# A nanobody against an actinomycete aminoacyl-tRNA hydrolase

The surface this nanobody covers lies mostly near the N-terminus of its target, an aminoacyl-tRNA hydrolase from Actinomycetes. Short strands, loops and a little helix form a patch that mixes nonpolar side chains with charged ones.

Target sequence: MSDLVVNDRLVIPAAELAERFSRSSGPGGQGVNTTESRVELSFDLLRSPSVPDSLRQRMLERLDRRLVNGVVTVAASDSRTQLANREAARNRLAALLRDAAAPPPPRRRPTKPSRGAKERRLAAKKHRSEIKKGRRGQIE

Starting nanobody: EVQLVESGGGLVQAGESLRLSCAASGSIADALLAGWYRQPPGKQREGVAAINIDGGTSYAESVKGRFAISKANAKNTVYLQMNSLRPEDTAVYYCKVWKDRREYWGQGTQVTVSS

Residues are numbered sequentially along each chain, without an antibody numbering scheme. All structures here are computed, and each outcome rests on a model's score for the predicted interface rather than on a measurement. Every mutant carries two replacements in the binder and is compared with the reference, the best design up to that point.

Mutant 1. Ala34 to Leu in CDR1, with Trp98 to Tyr in CDR3, comes out ahead of the starting design in the prediction. Tyrosine lies against the target's Val5 and Val11 just as tryptophan does, while position 34 has no lasting contact with the target in either form. The binder's Arg101 stops packing against the target's Asp8 but keeps their salt bridge. These contacts do not explain the gain. Both replacements enter the reference.

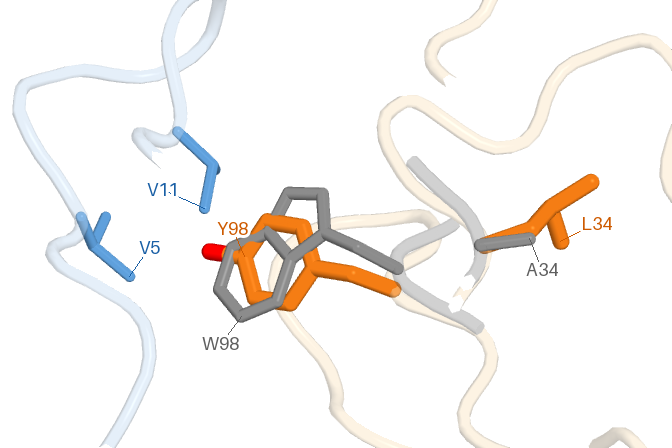
Trp98 to Tyr and Ala34 to Leu with the target's Val5 and Val11, showing old side chains in gray, new ones in orange and target residues in blue. Throughout, dashed lines are the polar contacts of just the one model drawn; the text follows the consensus of the predictions, so the two can differ.

Mutant 2. Asn52 to Gln in CDR2 and Arg101 to Leu in CDR3 give a design that is superior by the score. Asparagine hydrogen-bonds to the backbone of the target's Pro49. Glutamine, one carbon longer, instead bonds to the target's Val11 backbone and to its Ser50, which it also packs against. Leu101 trades the salt bridge with the target's Asp8 for packing, and the binder's Leu32 loses touch with Val11. The extra hydrogen bonding may help, though neither replacement is tested alone. Both are carried forward.

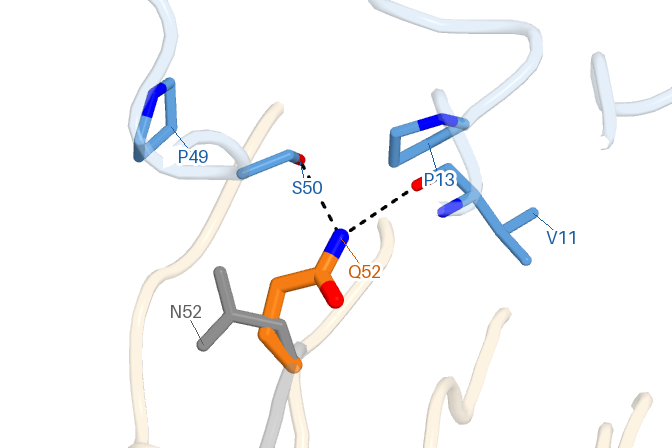
Asn52 to Gln, with the target's Val11, Pro13, Pro49 and Ser50.

Mutant 3. With Leu33 to Pro in CDR1 and Ser58 to Ala in CDR2, the design falls far behind in the prediction, and the model cannot place it reliably. In the reference, Leu33 spans the target's Asp3, Val11 and Pro13, and Ser58 hydrogen-bonds to its Glu16. Proline shortens the reach and constrains the backbone, while alanine lacks the hydroxyl, so either could be responsible.

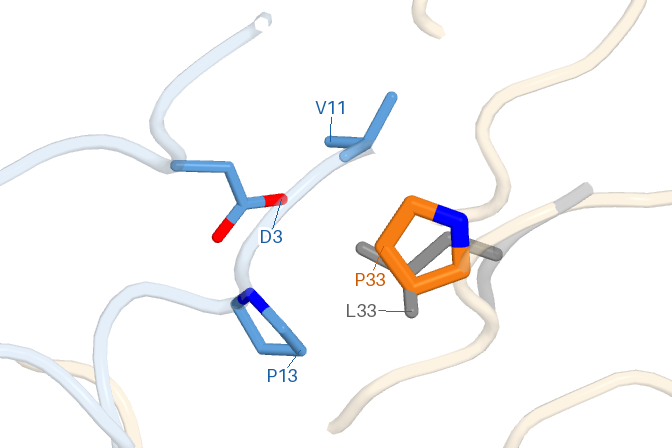
Leu33 to Pro, with the target's Asp3, Val11 and Pro13.

Mutant 4. Ala50 to Ser and Ser58 to Gly, both in CDR2, are together far inferior by the score. The binder's Ser50 still rests on the target's Pro13, but Gly58 only grazes Glu16 and Pro49, and the hydrogen bond to Glu16 is gone. The target's Val11 also loses its contacts with the binder's Leu33 and Gln52, and its Val5 parts from Tyr98. The loosening thus extends well beyond the two replaced residues.

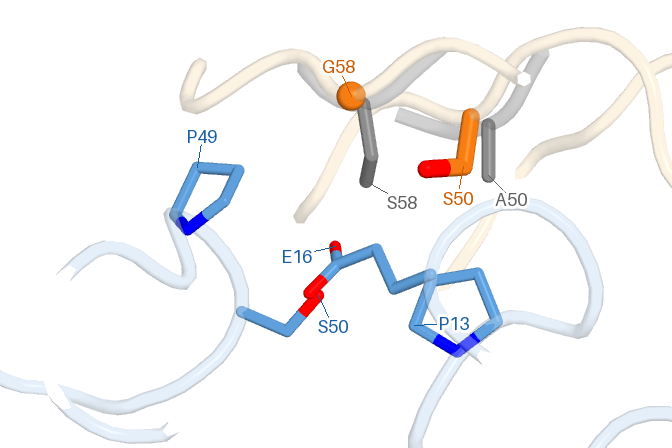
Ser58 to Gly and Ala50 to Ser, with the target's Pro13, Glu16, Pro49 and Ser50.

Mutant 5. Gly56 to Met in CDR2, paired with Ser58 to Asp, comes out far behind in the prediction, with no dependable binding arrangement. Aspartate would put a negative charge beside the target's Glu16, where serine offers a hydrogen bond. Methionine adds bulk where glycine only brushes the target's Pro49. Repulsion and crowding are both plausible.

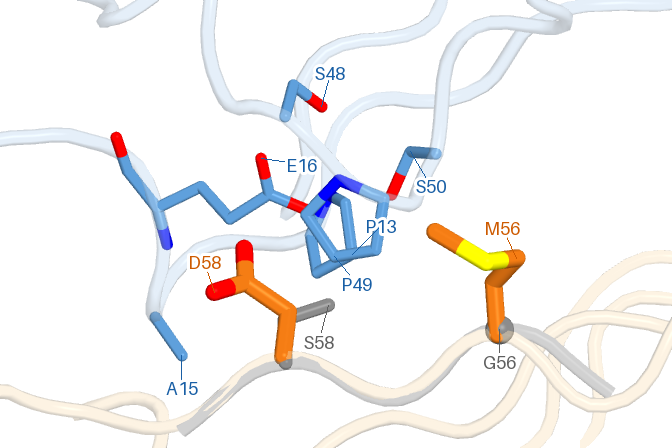
Ser58 to Asp and Gly56 to Met, laid onto the reference pose near the target's Pro13, Ala15, Glu16 and Pro49.

Mutant 6. Replacing Lys96 with Tyr and Tyr98 with Leu in CDR3 is far inferior by the score. The model settles on no convincing complex. Tyrosine cannot reproduce the salt bridge from Lys96 to the target's Asp3, and leucine may be too short to cover both of the target's valines, Val5 and Val11.

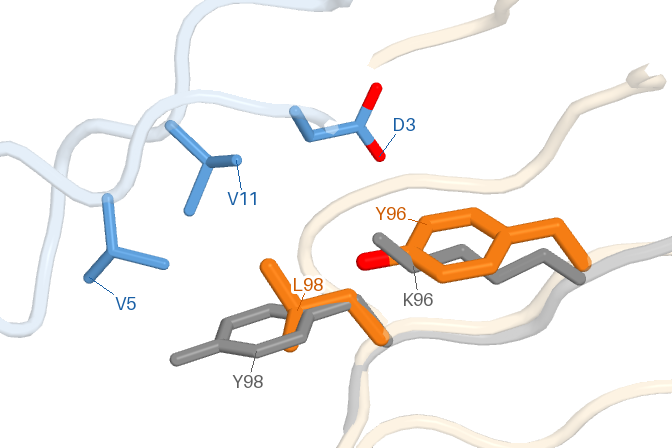
Tyr98 to Leu and Lys96 to Tyr, laid onto the reference pose with the target's Asp3, Val5 and Val11.

Mutant 7. Ala50 to Met plus Leu101 to Tyr ends up far behind in the prediction, and its position on the target is uncertain. The binder's alanine already touches the target's Pro13 with just a methyl group, so methionine may not fit. Tyrosine also puts a large ring where leucine meets the target's Asp8.

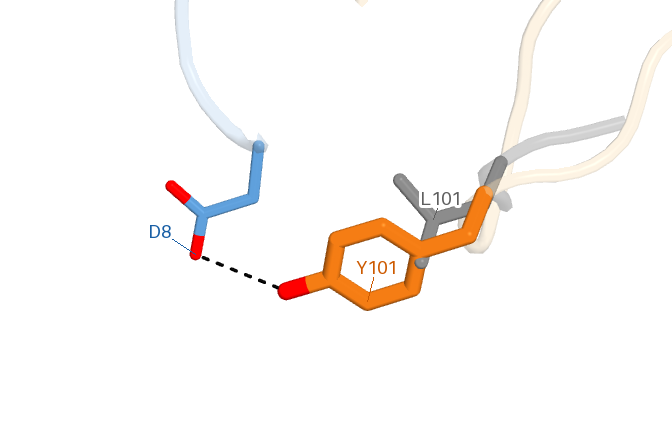
Leu101 to Tyr, with the target's Asp8.

Mutant 8. Leu32 to Gly in CDR1, together with Ala50 to Asp, is far inferior by the score and yields no trustworthy pose. Glycine removes the side chain that lies against the target's Arg9. Aspartate would press a charge against the nonpolar ring of the target's Pro13, probably giving up water with no partner to compensate.

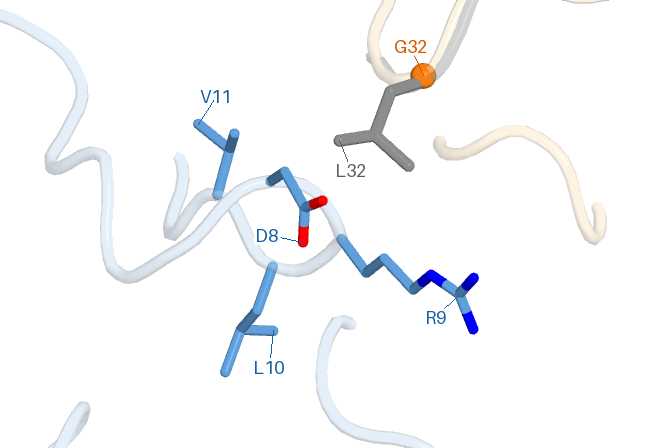
Leu32 to Gly, laid onto the reference pose with the target's Asp8, Arg9, Leu10 and Val11.

Mutant 9. The prediction puts Ala50 to Leu with Gly56 to Lys far behind the reference. No reliable placement emerges. Leucine suits the target's Pro13 chemically, which suggests that any trouble there is one of size. Lysine near the target's Pro49 could also crowd the interface, or disturb a CDR2 turn that depends on glycine's flexibility.

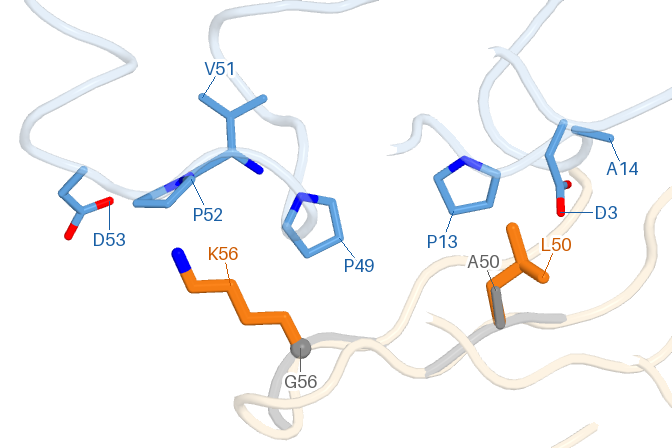
Ala50 to Leu and Gly56 to Lys, laid onto the reference pose near the target's Asp3, Pro13, Pro49 and Pro52.

Mutant 10. Ser58 to Val and Tyr98 to Ile make a design far inferior by the score, which the model cannot dock with confidence. Valine has no hydroxyl to offer the target's Glu16, and isoleucine has less reach than tyrosine across the target's Val5 and Val11. Making both positions purely hydrocarbon does not appear to make up for those losses.

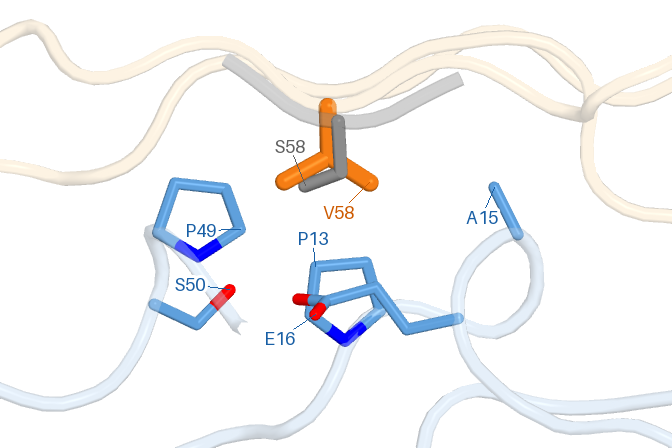
Ser58 to Val, with the target's Pro13, Ala15, Glu16, Pro49 and Ser50.

Mutant 11. Gln52 to Asn and Tyr98 to Trp, both returns to the starting residues, come out behind in the prediction. Asn52 goes back to the backbone of the target's Pro49, giving up glutamine's bonds to the target's Val11 and Ser50. Trp98 keeps both valine contacts, but the binder's Leu33 loses Val11. Since Leu34 and Leu101 are still present, at least one of Gln52 and Tyr98 contributes to the reference's advantage.

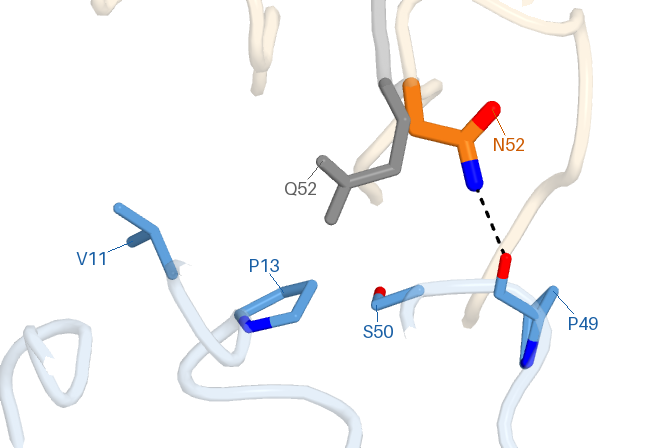
Gln52 to Asn, with the target's Val11, Pro13, Pro49 and Ser50.

Mutant 12. Tyr59 to Met in CDR2, combined with Tyr98 to Arg, is about level by the score. Either residue at 59 only skims the target's Ala15. Arg98 still packs against the target's Val5 and Val11, presumably through the long hydrocarbon part of its side chain, although the binder's Leu33 loses Pro13. Reach may therefore matter more at 98 than an aromatic ring. The reference stays as it is.

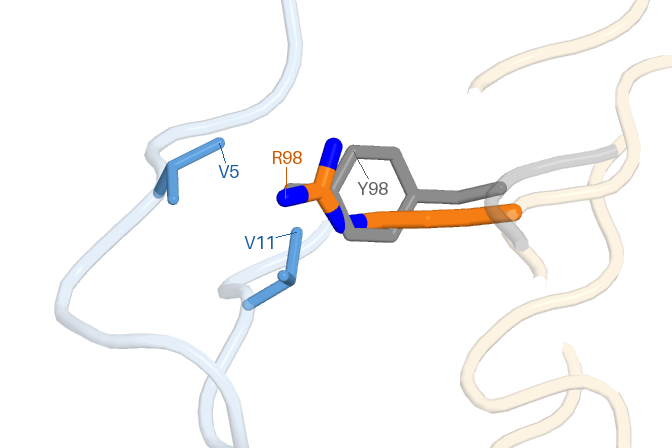
Tyr98 to Arg, with the target's Val5 and Val11.

Mutant 13. Ala50 to Phe with Ser58 to Lys lands far behind in the prediction, without a credible pose. Lysine could in principle pair with the target's Glu16, but it is much longer than the serine that already reaches it. Phenylalanine probably overfills the space against the target's Pro13, which could mask any benefit from the charge.

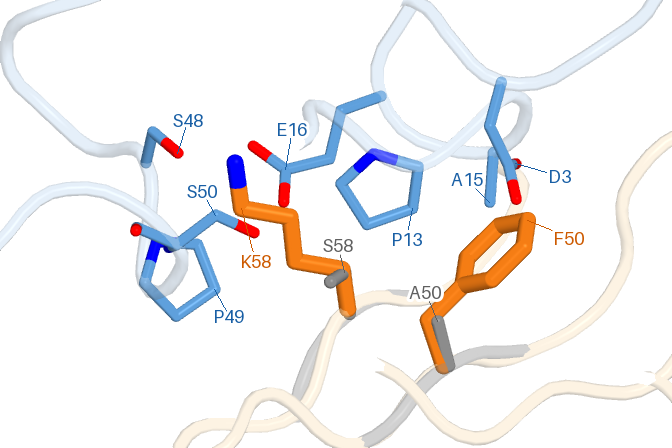
Ser58 to Lys and Ala50 to Phe, laid onto the reference pose near the target's Asp3, Pro13, Glu16 and Pro49.

Mutant 14. Leu32 to Thr and Leu101 to Val prove far inferior by the score. Thr32 no longer packs against the target's Arg9 and only brushes Val11, while Val101 makes no persistent contact in place of leucine's with Asp8. Both new side chains are shorter and branch close to the backbone, so they probably fall short of this target loop.

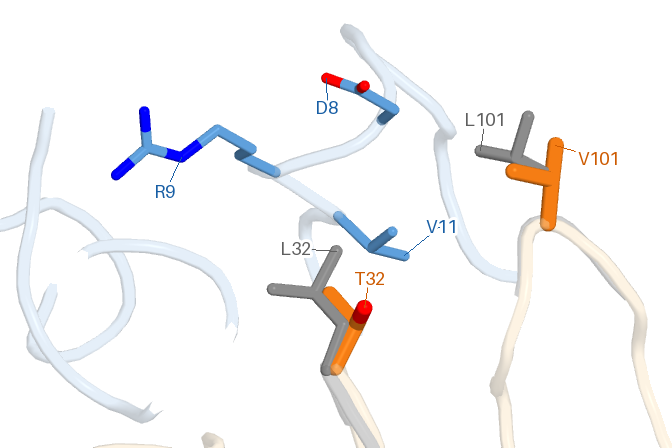
Leu32 to Thr and Leu101 to Val, with the old binder laid onto the new pose beside the target's Asp8, Arg9 and Val11.

Mutant 15. Tyr59 to Lys alongside Leu101 to Ile comes out behind in the prediction. Position 59 remains in marginal contact with the target's Ala15. The clearer difference is at 101, where isoleucine fails to hold the target's Asp8. Isoleucine and leucine are isomers, so the branching pattern seems to matter, though the lysine may share in the cost.

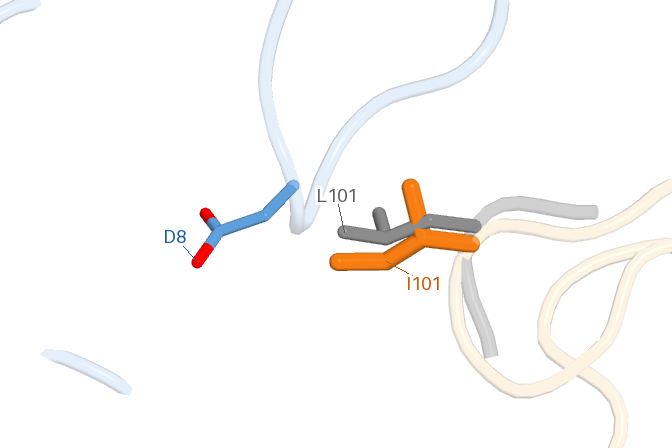
Leu101 to Ile, with the target's Asp8.

Mutant 16. Leu33 to Asp and Tyr59 to Val leave the design far inferior by the score, and its placement is unresolved. Aspartate would sit against the target's nonpolar Val11 and Pro13 and near the like charge of its Asp3. That seems a likelier cause than the replacement at 59, which hardly meets the target's Ala15.

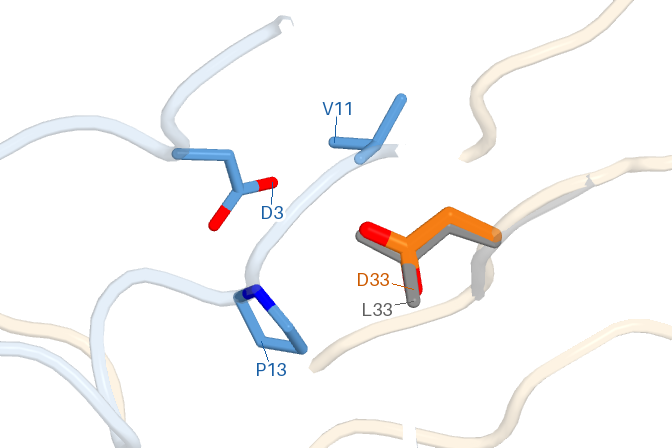
Leu33 to Asp, laid onto the reference pose with the target's Asp3, Val11 and Pro13.

Mutant 17. Gln52 to Ser and Asp54 to Tyr, both in CDR2, come out ahead in the prediction. Ser52 gives up glutamine's hydrogen bonds but still packs against the target's Ser50. Where Asp54 has no stable contact, tyrosine hydrogen-bonds to the backbone of the target's Arg9 and leans on its Pro52. The binder's Leu32 gains the target's Leu10 and Val11, while Leu33 lets go of Val11. Tyrosine's new contacts may drive the gain, perhaps with serine making room. Both replacements join the reference.

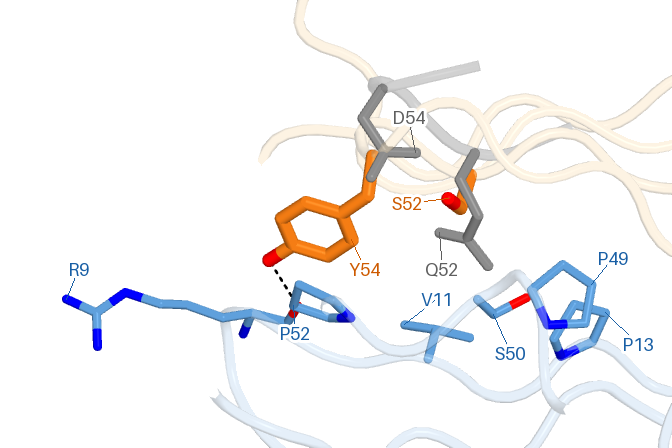
Gln52 to Ser and Asp54 to Tyr, with the target's Arg9, Val11, Pro49, Ser50 and Pro52.

Mutant 18. Leu32 to Phe with Tyr98 to His is inferior by the score. Phe32 touches the target's Asp8 and Arg9 but abandons Leu10 and Val11, and the smaller His98 keeps Val11 while losing Val5. The binder's Glu103 also comes close to the like-charged Asp3 of the target. Thinner nonpolar packing and some repulsion could account for the drop.

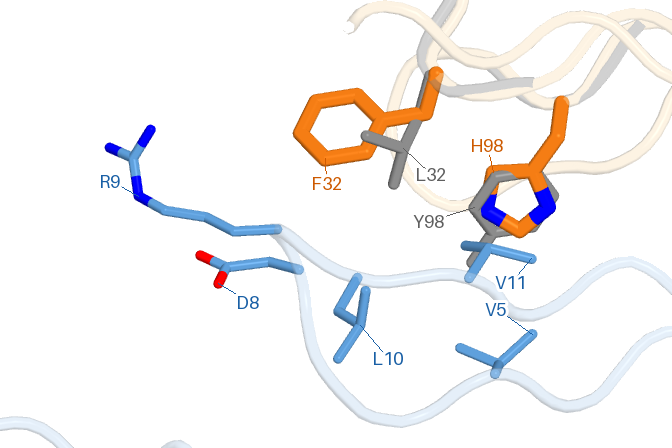
Leu32 to Phe and Tyr98 to His, with the target's Val5, Asp8, Arg9, Leu10 and Val11.

The best design overall is mutant 17, which carries Leu34, Ser52, Tyr54, Tyr98 and Leu101. It is far superior to the starting nanobody by the score, and the model is confident in its interface.

Final sequence: EVQLVESGGGLVQAGESLRLSCAASGSIADALLLGWYRQPPGKQREGVAAISIYGGTSYAESVKGRFAISKANAKNTVYLQMNSLRPEDTAVYYCKVYKDLREYWGQGTQVTVSS

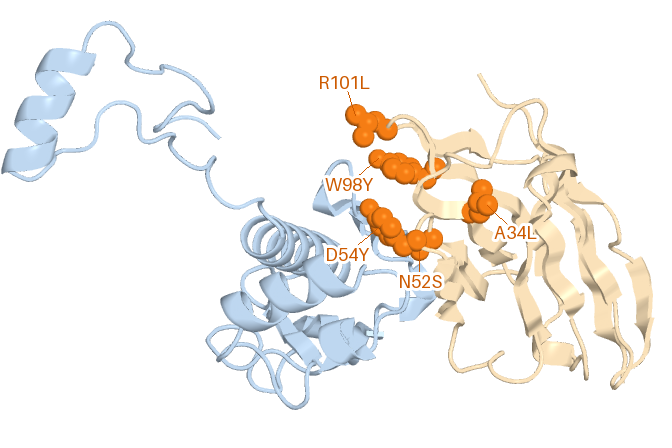
The final complex, with the target in pale blue, the binder in pale orange and side chains that differ from the start as orange spheres.

What does this target want from a binder? The predictions favor close packing over its Val5, Val11 and Pro13. That means leucines at binder positions 32 and 33, a small alanine at 50, and a long side chain at 98, where tyrosine serves and arginine appears tolerated. They also favor leucine at 101 against the target's Asp8, and Ser52 paired with Tyr54, whose ring and hydroxyl can supply both packing and hydrogen bonding.

Polar contacts surround this packing in the model. The binder's Ser58 bonds to the target's Glu16, and Lys96 forms a salt bridge with Asp3. From the framework, Tyr37 bonds to the target's Asp3, Gln44 to its Arg86 and the Arg45 backbone to that of Met1, though no mutant tests these three.

The predictions disfavor bulk at binder positions 50 and 56, acidic residues at 33, 50 or 58, loss of the Ser58 hydroxyl, shorter side chains at 32 and 98, and valine or isoleucine at 101. Because the replacements come in pairs, each of these preferences is an inference from the overall pattern.